# An antibody against the nitrogen regulatory protein P-II

A lysine at the end of a helix marks this site on P-II from Bacillota. Just beyond it the chain turns into a loop, and alongside runs a second helix rich in charged and polar side chains. The binder is an antibody Fv, numbered sequentially along each chain.

Target: MKEVWAVIRMNKVTQTKKALIEKGFNGLTAMKVMGRGHSLRDLDKIPDVEDKHEEREMLLESMLKGGRLIPKRLLLLVVPDEDVQKAVQTIIEVNKEGHSGDGKIFVLPVADAARVRTGDRGEEAI

Starting design: VH: DVQLQESGPGLVKPSQSLSLTCTVTGYSITSARMSNWIRQFPGNKLEWMGYINFNGYIKYNPSLKSRISITRDTSKNQFFLQLNSVTTEDTATYYCAIENSSFAYWGQGTLVTVSA VL: DIVLTQSPTIMSVSPGEKVTLTCSASSSVSKYYLYWYQQKPGSSPKVWIYSGSKLASGVPARFSGSGSGTSYSLTISSMEAEDAASYFCLQDGLSSRTFGGGTKLELK

This is the structural model for those sequences.
């Protein structure tokens, strides 16, 4: 069993959840998280400070050096080993735009799972 | 060990509804990821009709969406196909199938002929 | 919908010859959604290859799958009599599931 851990854009959450449910993946958990925004696309959120070049330069430098944390979504699901690549591909296809910030997916081992209602273990629990 | 059996009328008149039952033994339909209906036309062309997955979500082939219905009865370990407003072009062998990522079990198929 | 085209419709091959069956997609399909099915006369189809290249349980090692994007292939390194069957590709993408038209592989 593996846990699929996807950090994705806020505006892609509903579509990603729908695609995963339609492909027969369940046990999906979603959390609000904060992540670094390093792409130039994040600069569109900086207020326009025309005629104040030095102030704009300082703001851009601060953003590039430390990076602002911006809202993201963490999606979690646990799948059998043979399902990992299909789950990952489903998330990629919904979220891919070809830009920095499209998201990252981590695949983590899961030693065991249990369903609280029934006591089922392993793959039966997911 | 795992067996699927399609059952229902082999002859249906045009404009009526086609109704089939898939009875599954040896495996729970709620343990399988997807429970599918597939048909094979004369000339061997295969068409996926739709599925109901283990959590009850249903997806249909868009070409059939206006006239197809898939349901299930988990207590009897059965799932069902209804195809409305049939024509002679719906004459085919109808299969049910259950699957997970590592396996697929298909029924033997049942021929349904649509003729006046 | 993604259209899968398999050509030729019928292929006759002598024992021991290498066989390559092709499946062309009308738009890009991830290999993780790409399946091959084998069907013998009088029987239902069986999963033969999944994820574009992985052999289903019990499939002989002489079979292989390859490809990406819009072009996929099933290869038999040396034709055996038991390999005579119809072969269908299937894509299981986000929008729908579609089968190719199939190739009937006959022993010459």
């Amino acid at each position: 069993m593996k846990e699929v851990w996807a950090v994705i854009r806020m505006n892609k959450v509903t579509q990603t959840k729908k695609a995963l449910i339609e492909k027969g993946f369940n046990g999906l958990t979603a959390m609000k998280v904060m992540g670094r925004g390093h792409s130039l696309r994040d600069l569109d959120k900086i207020p326009d400070v025309e005629d104040k070049h030095e102030e704009r330069e300082m703001l851009l430098e601060s953003m590039l050096k430390g990076g602002r944390l911006i809202p993201k979504r963490l999606l979690l699901l646990v799948v059998p080993d043979e399902d990992v690549q299909k789950a990952v591909q489903t998330i990629i296809e919904v979220n891919k735009e070809g830009h920095s910030g499209d998201g990252k997916i981590f695949v983590l081992p899961v030693a065991d799972a249990a369903r609280v209602r029934t006591g089922d273990r392993g793959e039966e629990a997911i | 060990d795992v067996q699927l059996q399609e059952s229902g009328p082999g002859l249906v008149k045009p404009s009526q509804s086609l109704s089939l039952t898939c009875t599954v033994t040896g495996y729970s339909i709620t343990s399988a990821r997807m429970s599918n209906w597939i048909r094979q036309f004369p000339g061997n062309k295969l068409e996926w009709m739709g599925y109901i997955n283990f959590n009850g979500y249903i997806k249909y082939n868009p070409s059939l969406k206006s006239r197809i219905s898939i349901t299930r009865d988990t207590s009897k370990n059965q799932f069902f196909l209804q195809l409305n407003s049939v024509t002679t072009e719906d004459t085919a062998t109808y299969y049910c199938a259950i699957e997970n990522s590592s396996f697929a079990y298909w029924g033997q198929g049942t021929l349904v002929t649509v003729s006046a | 919908d993604i259209v899968l085209t398999q050509s030729p419709t019928i292929m006759s091959v002598s024992p021991g010859e290498k066989v390559t069956l092709t499946c062309s997609a009308s738009s890009s399909v991830s290999k993780y959604y790409l399946y091959w099915y084998q069907q013998k006369p009088g029987s239902s189809p069986k999963v033969w290859i999944y994820s574009g290249s992985k052999l289903a349980s019990g499939v002989p090692a002489r079979f292989s799958g390859s490809g990406s994007g819009t072009s996929y292939s099933l290869t038999i390194s040396s034709m055996e009599a038991e390999d005579a069957a119809s072969y269908f590709c299937l894509q299981d993408g986000l929008s729908s599931r579609t089968f190719g038209g199939g190739t009937k592989l006959e022993l010459k």

The lysine is target Lys23, initially met by both antibody chains. Every complex here is a model, and every binding outcome is predicted from such models, not measured. Each round makes replacements in the parent sequence, the best design so far, and is judged against it.

## The light chain along the helices

Problem: In round 1, what follows from light-chain Tyr33Phe?

Solution: The replacement is predicted to be advantageous and enters the parent sequence. The ring still lies against target Lys86, Gln89 and Glu93, but the hydrogen bond to Thr90 goes with the hydroxyl. That bond seems dispensable, though the contacts do not explain the gain.

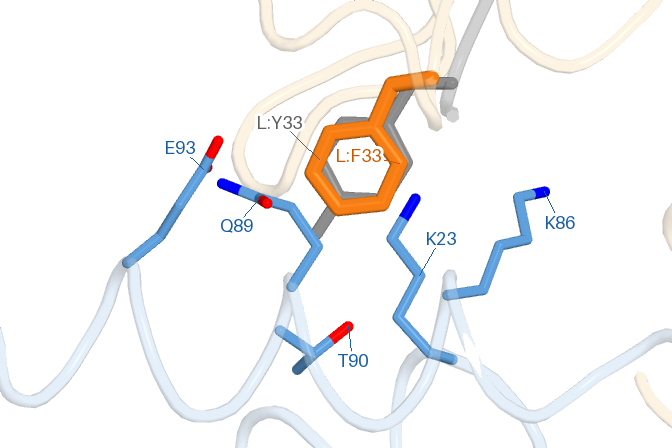
Light-chain Tyr33Phe near target Lys86, Gln89, Thr90 and Glu93, with the old side chain gray, the new one orange and target residues blue. Dashes in these pictures mark polar contacts in a single prediction; only those that persist from model to model count as bonds in the text.

Problem: Round 2 combines heavy-chain Tyr51Arg with light-chain Ser30Arg and Gly93Ser. How does it compare?

Solution: It scores below the parent sequence and is dropped. Heavy-chain Arg51 keeps the hydrogen bond to the target's Glu22 backbone. Light-chain Arg30 trades contact with target Gln89 for a salt bridge to Glu93, but approaches the similarly charged Lys96. Light-chain Ser93 loses glycine's backbone hydrogen bond to target Lys23. Either liability could outweigh the new bridge.

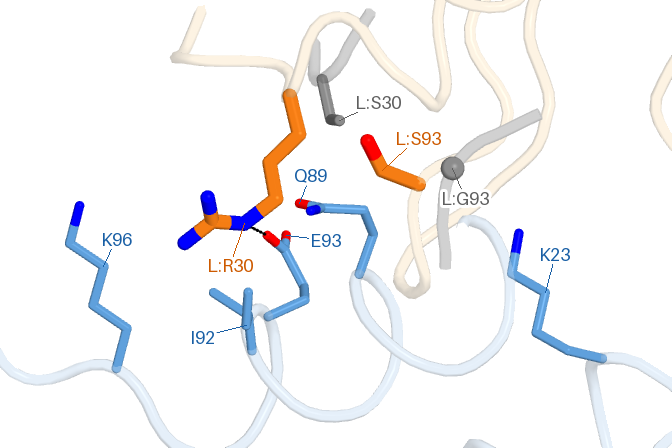
Light-chain Ser30Arg and Gly93Ser with target Lys23, Gln89, Glu93 and Lys96.

## Around target Asp83 and Lys86

Problem: What do heavy-chain Arg33Lys, Met34Phe and Phe54Asn do in round 3?

Solution: Together they are expected to enhance affinity, and all are carried forward. Lys33 keeps the salt bridge to target Asp83 and, while losing arginine's hydrogen bond to the Lys23 backbone, avoids its closeness to the positive Lys86. Phe34 rests on target Lys23 as methionine did. Heavy-chain Asn54 gains a hydrogen bond to the target's Gly24 backbone, and its neighbor Asn55 gains bonds to the Ile21 and Phe25 backbones. Amides plausibly suit this exposed main chain, but no replacement can be credited alone.

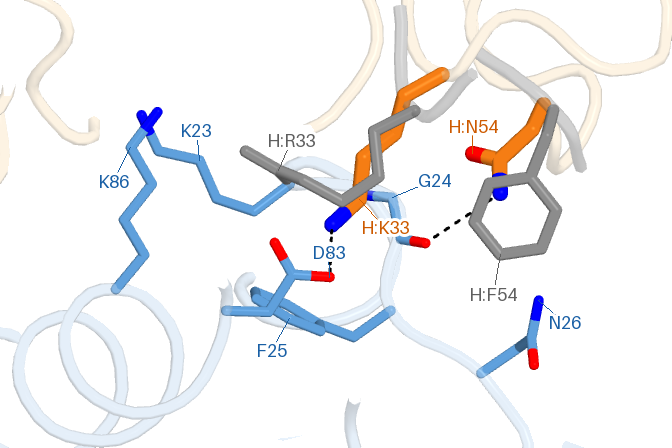
Heavy-chain Arg33Lys and Phe54Asn with target Lys23, Gly24, Asn26, Asp83 and Lys86.

Problem: Round 4 brings heavy-chain Gly56Glu, Ser102Asn and Phe103Thr, plus light-chain Phe33Trp. What happens?

Solution: This design scores above the parent sequence and replaces it. Light-chain Trp33 covers target Lys23, Lys86, Gln89 and Glu93 as phenylalanine did, and adds a hydrogen bond to Glu93, for which its ring nitrogen is a natural donor. Heavy-chain Asn102 makes a new hydrogen bond to target Lys86. Heavy-chain positions 56 and 103 have no steady target contact before or after, so the two new bonds are the likeliest explanation.

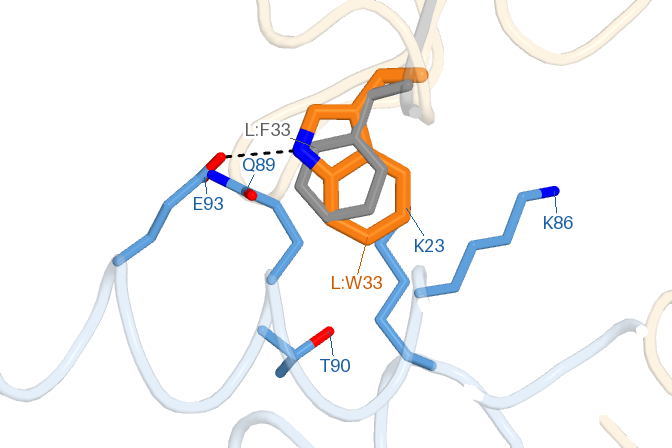
Light-chain Phe33Trp with target Lys23, Lys86, Gln89 and Glu93.

Problem: How does heavy-chain Asn100Gly fare in round 5?

Solution: It is predicted to be tolerated, with no clear gain, so the parent sequence stays. Neither residue holds a steady contact with the target, which probably explains the indifference.

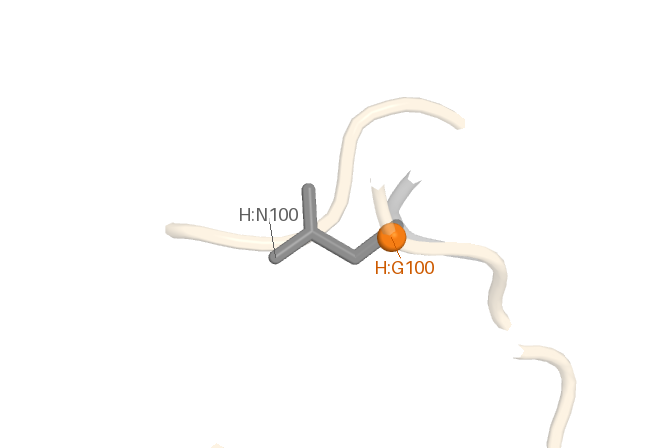
Heavy-chain Asn100Gly, with no target residue near enough to draw.

Problem: In round 6, what comes of heavy-chain Tyr51Asn and Ser101Arg with light-chain Ser30Val?

Solution: The set is expected to reduce affinity sharply and is discarded. Heavy-chain Arg101 looks attractive, replacing serine's hydrogen bond to target Asp83 with salt bridges to Glu82, Asp83 and Glu123, and light-chain Val30 still touches target Gln89. But the shorter heavy-chain Asn51 no longer reaches the target's Glu22 backbone, and light-chain Tyr32 and Trp33 lose their hydrogen bonds to target Gln85 and Glu93. Extra charge pairs apparently cannot offset these losses.

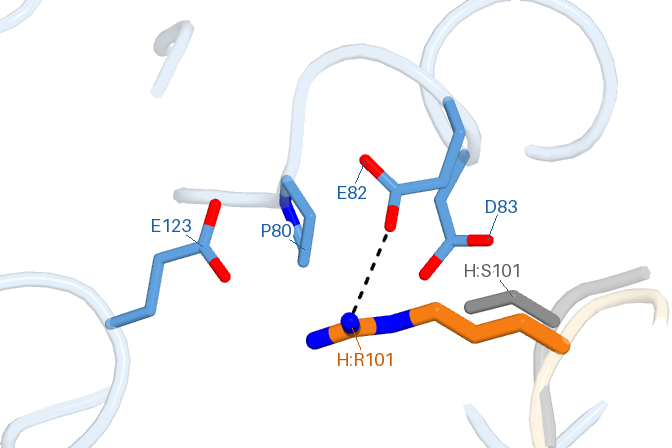
Heavy-chain Ser101Arg with target Glu82, Asp83 and Glu123.

## The turn around target Lys23

Problem: Round 7 makes heavy-chain Asn53Phe alone. What is the effect?

Solution: The replacement is predicted to be damaging and is not kept. Asparagine forms hydrogen bonds to the backbone of target Ile21 and Glu22, whereas phenylalanine can only lean on Ile21, Gly24 and Asn26. Heavy-chain Asn54 and Asn55 each lose a backbone bond too, suggesting that the ring disturbs a shared network.

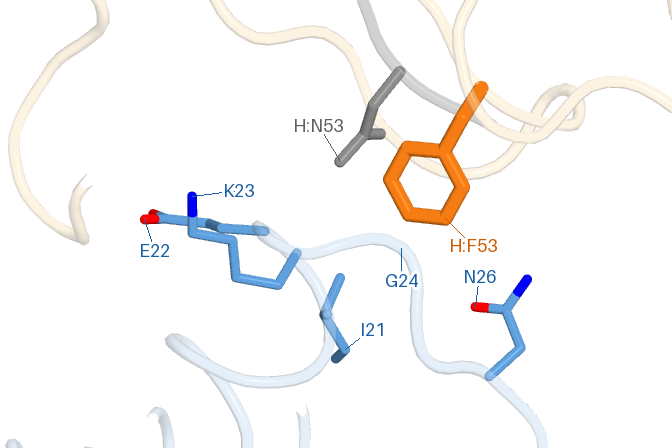
Heavy-chain Asn53Phe with target Ile21, Glu22, Gly24 and Asn26.

Problem: What does heavy-chain Phe34Glu change in round 8?

Solution: It scores about level with the parent sequence, which stands. The ring's contact with target Lys23 disappears, and glutamate finds no steady partner. Light-chain Asp92 switches its salt bridge from target Lys23 to Lys86, and heavy-chain Lys59 loses its bridge to target Glu22. These particular pairings appear negotiable.

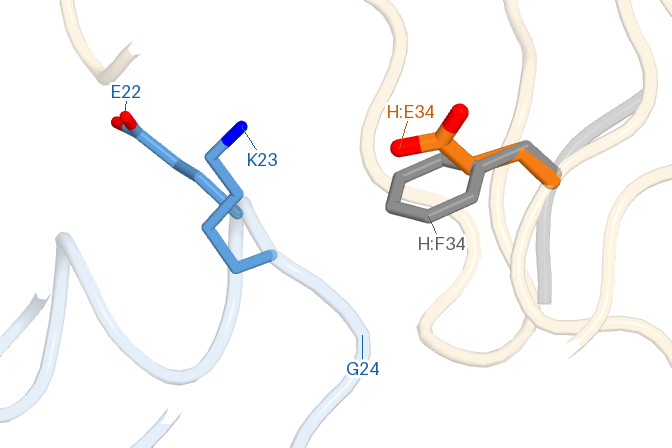
Heavy-chain Phe34Glu with target Glu22, Lys23 and Gly24.

Problem: Round 9 joins heavy-chain Asn53His and Tyr57Ala to light-chain Asp92Tyr and Gly93Val. How does the design respond?

Solution: It scores far below the parent sequence and is set aside. The model cannot place the antibody reliably, so the new contacts are unknown. All four original residues made hydrogen bonds to target Ile21, Glu22 or Lys23, and changing them together may remove too much anchorage.

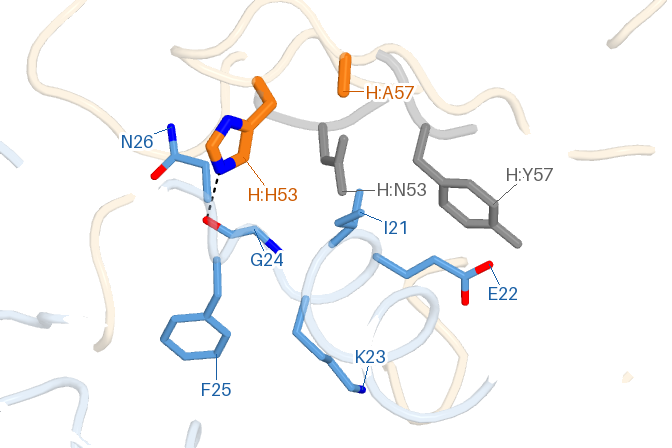
Heavy-chain Asn53His and Tyr57Ala with target Ile21, Glu22, Lys23 and Gly24.

## The edge at target Gln89 and Glu93

Problem: What results in round 10 from heavy-chain Lys33Leu with light-chain Ser30His and Gly93Glu?

Solution: The combination is expected to reduce affinity, leaving the parent sequence in place. Light-chain His30 adds a hydrogen bond to target Gln89, but uncharged heavy-chain Leu33 forfeits the bridge to target Asp83. Light-chain Glu93 loses the backbone bond to target Lys23 and sits near the target's own Glu93, where repulsion is likely.

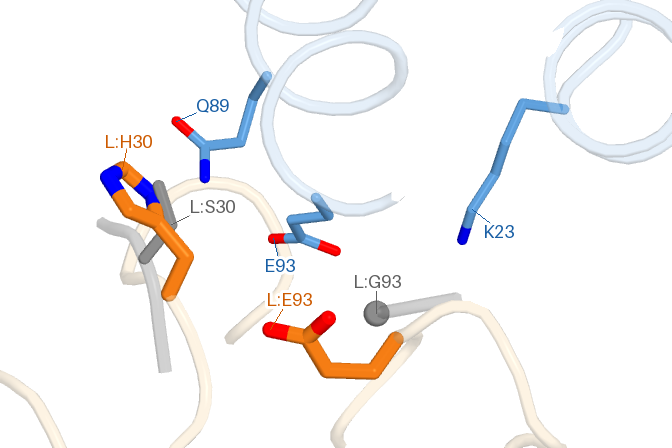
Light-chain Ser30His and Gly93Glu with target Lys23, Gln89 and Glu93.

Problem: Round 11 introduces heavy-chain Phe34Asn and Ser101Asn and light-chain Ser30Asn. Where does it land?

Solution: It is predicted to be severely damaging and goes no further. Heavy-chain Asn34 leaves target Lys23, and Asn101 exchanges serine's bond to target Asp83 for a backbone hydrogen bond with Lys86. Light-chain Asn30 bonds to target Gln89, but light-chain Tyr32 and Gly93 lose their bonds to target Gln85 and Lys23. Since round 8 tolerates removing the heavy-chain Phe34 ring, the lost hydrogen bonds are likelier causes.

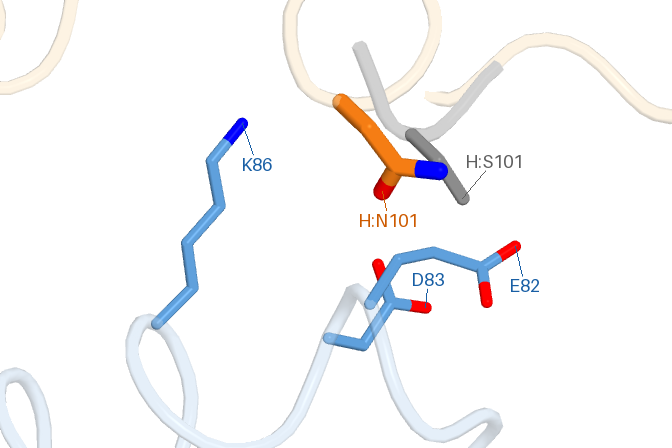
Heavy-chain Ser101Asn with target Glu82, Asp83 and Lys86.

Problem: What does light-chain Gly93Gln do by itself in round 12?

Solution: It scores below the parent sequence, so glycine remains. Glutamine gains a hydrogen bond to target Glu93 but gives up the backbone bond to Lys23, as serine and glutamate did here. Having no side chain may be what lets glycine bring this loop close.

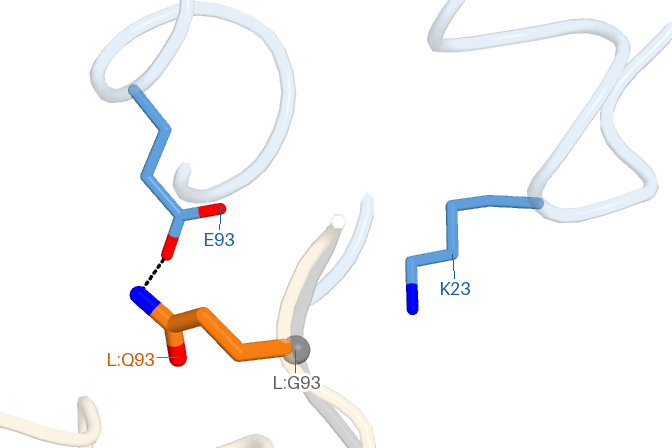
Light-chain Gly93Gln with target Lys23 and Glu93.

## The acids, target Glu22 and Asp83

Problem: In round 13, what follows from heavy-chain Asn53Tyr, Tyr57Ser and Ser101Tyr with light-chain Tyr32Thr?

Solution: They are expected to reduce affinity greatly, and none is retained. Heavy-chain Tyr53 trades backbone hydrogen bonds for packing, much as phenylalanine did. Heavy-chain Ser57 loses target Glu22, and Tyr101 only grazes target Asp83. Light-chain Thr32 touches target Lys86 and Gln89 but drops the bond to Gln85. With hydrogen bonds lost at every position, the cost is probably shared.

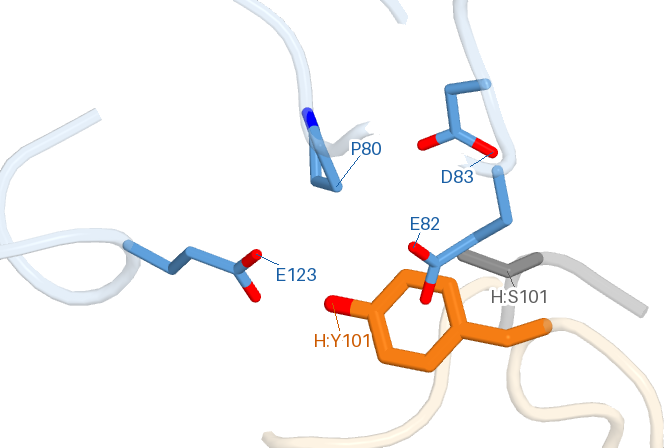
Heavy-chain Ser101Tyr with target Pro80, Glu82, Asp83 and Glu123.

Problem: How do heavy-chain Lys33Tyr and Tyr51Asn, with light-chain Asp92Gln and Leu94His, perform in round 14?

Solution: The design scores far below the parent sequence and is not adopted. Heavy-chain Tyr33 offers target Asp83 a hydrogen bond in place of a salt bridge, and Asn51 again misses target Glu22. Light-chain Gln92 keeps the backbone bond to target Lys23 without the charge pairing, while His94 abandons leucine's packing on target Lys23, Thr90 and Glu93. These losses plausibly add up.

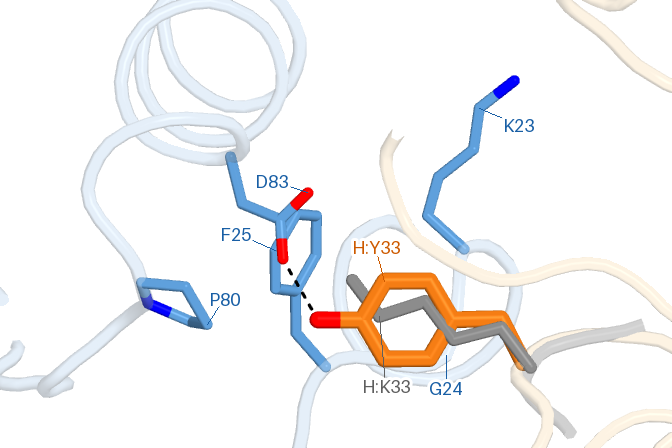
Heavy-chain Lys33Tyr with target Lys23, Gly24, Phe25 and Asp83.

Problem: What is the outcome of heavy-chain Tyr57Leu in round 15?

Solution: It is predicted to be tolerated but does not displace the parent sequence. Leucine loses the hydrogen bond to target Glu22 yet still nestles against it, so bulk may matter more here than the hydroxyl.

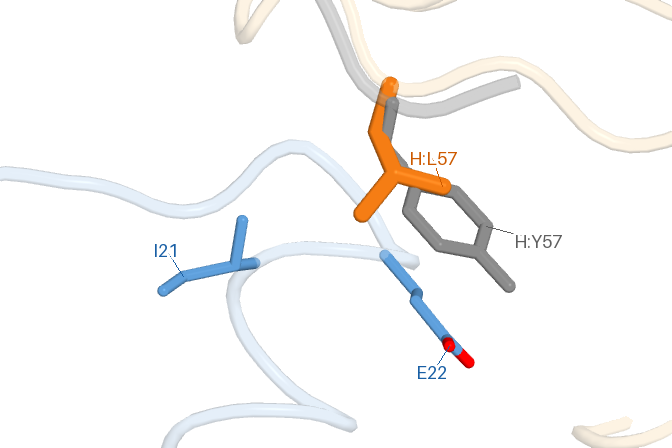
Heavy-chain Tyr57Leu with target Ile21 and Glu22.

## What this target wants

The best design comes from round 4 and scores far above the start, with a confidently modeled interface. It carries heavy-chain Arg33Lys, Met34Phe, Phe54Asn, Gly56Glu, Ser102Asn and Phe103Thr, and light-chain Tyr33Trp.

Best design: VH: DVQLQESGPGLVKPSQSLSLTCTVTGYSITSAKFSNWIRQFPGNKLEWMGYINNNEYIKYNPSLKSRISITRDTSKNQFFLQLNSVTTEDTATYYCAIENSNTAYWGQGTLVTVSA VL: DIVLTQSPTIMSVSPGEKVTLTCSASSSVSKYWLYWYQQKPGSSPKVWIYSGSKLASGVPARFSGSGSGTSYSLTISSMEAEDAASYFCLQDGLSSRTFGGGTKLELK

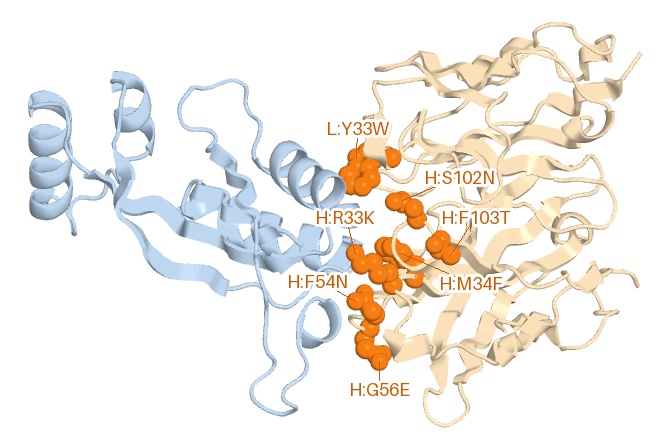
The whole final complex, with the target pale blue, the binder pale orange and side chains that differ from the start as orange spheres.

On the heavy chain, the predictions favor asparagines at 53 to 55 and tyrosine at 51 to bond with the target's backbone from Ile21 to Phe25. They also favor Lys33 and a small Ser101 facing target Asp83, and Asn102 facing target Lys86. Heavy-chain positions 34, 57 and 100 allow some latitude.

On the light chain, they favor an aromatic at 33, with tryptophan in the best design, Tyr32 against target Gln85, and Asp92, Gly93 and Leu94 around target Lys23. Many of these preferences rest on grouped replacements. The clearest things to avoid are an aromatic ring at heavy-chain 53 and a side chain at light-chain 93, both predicted to sacrifice backbone hydrogen bonds at the target's turn.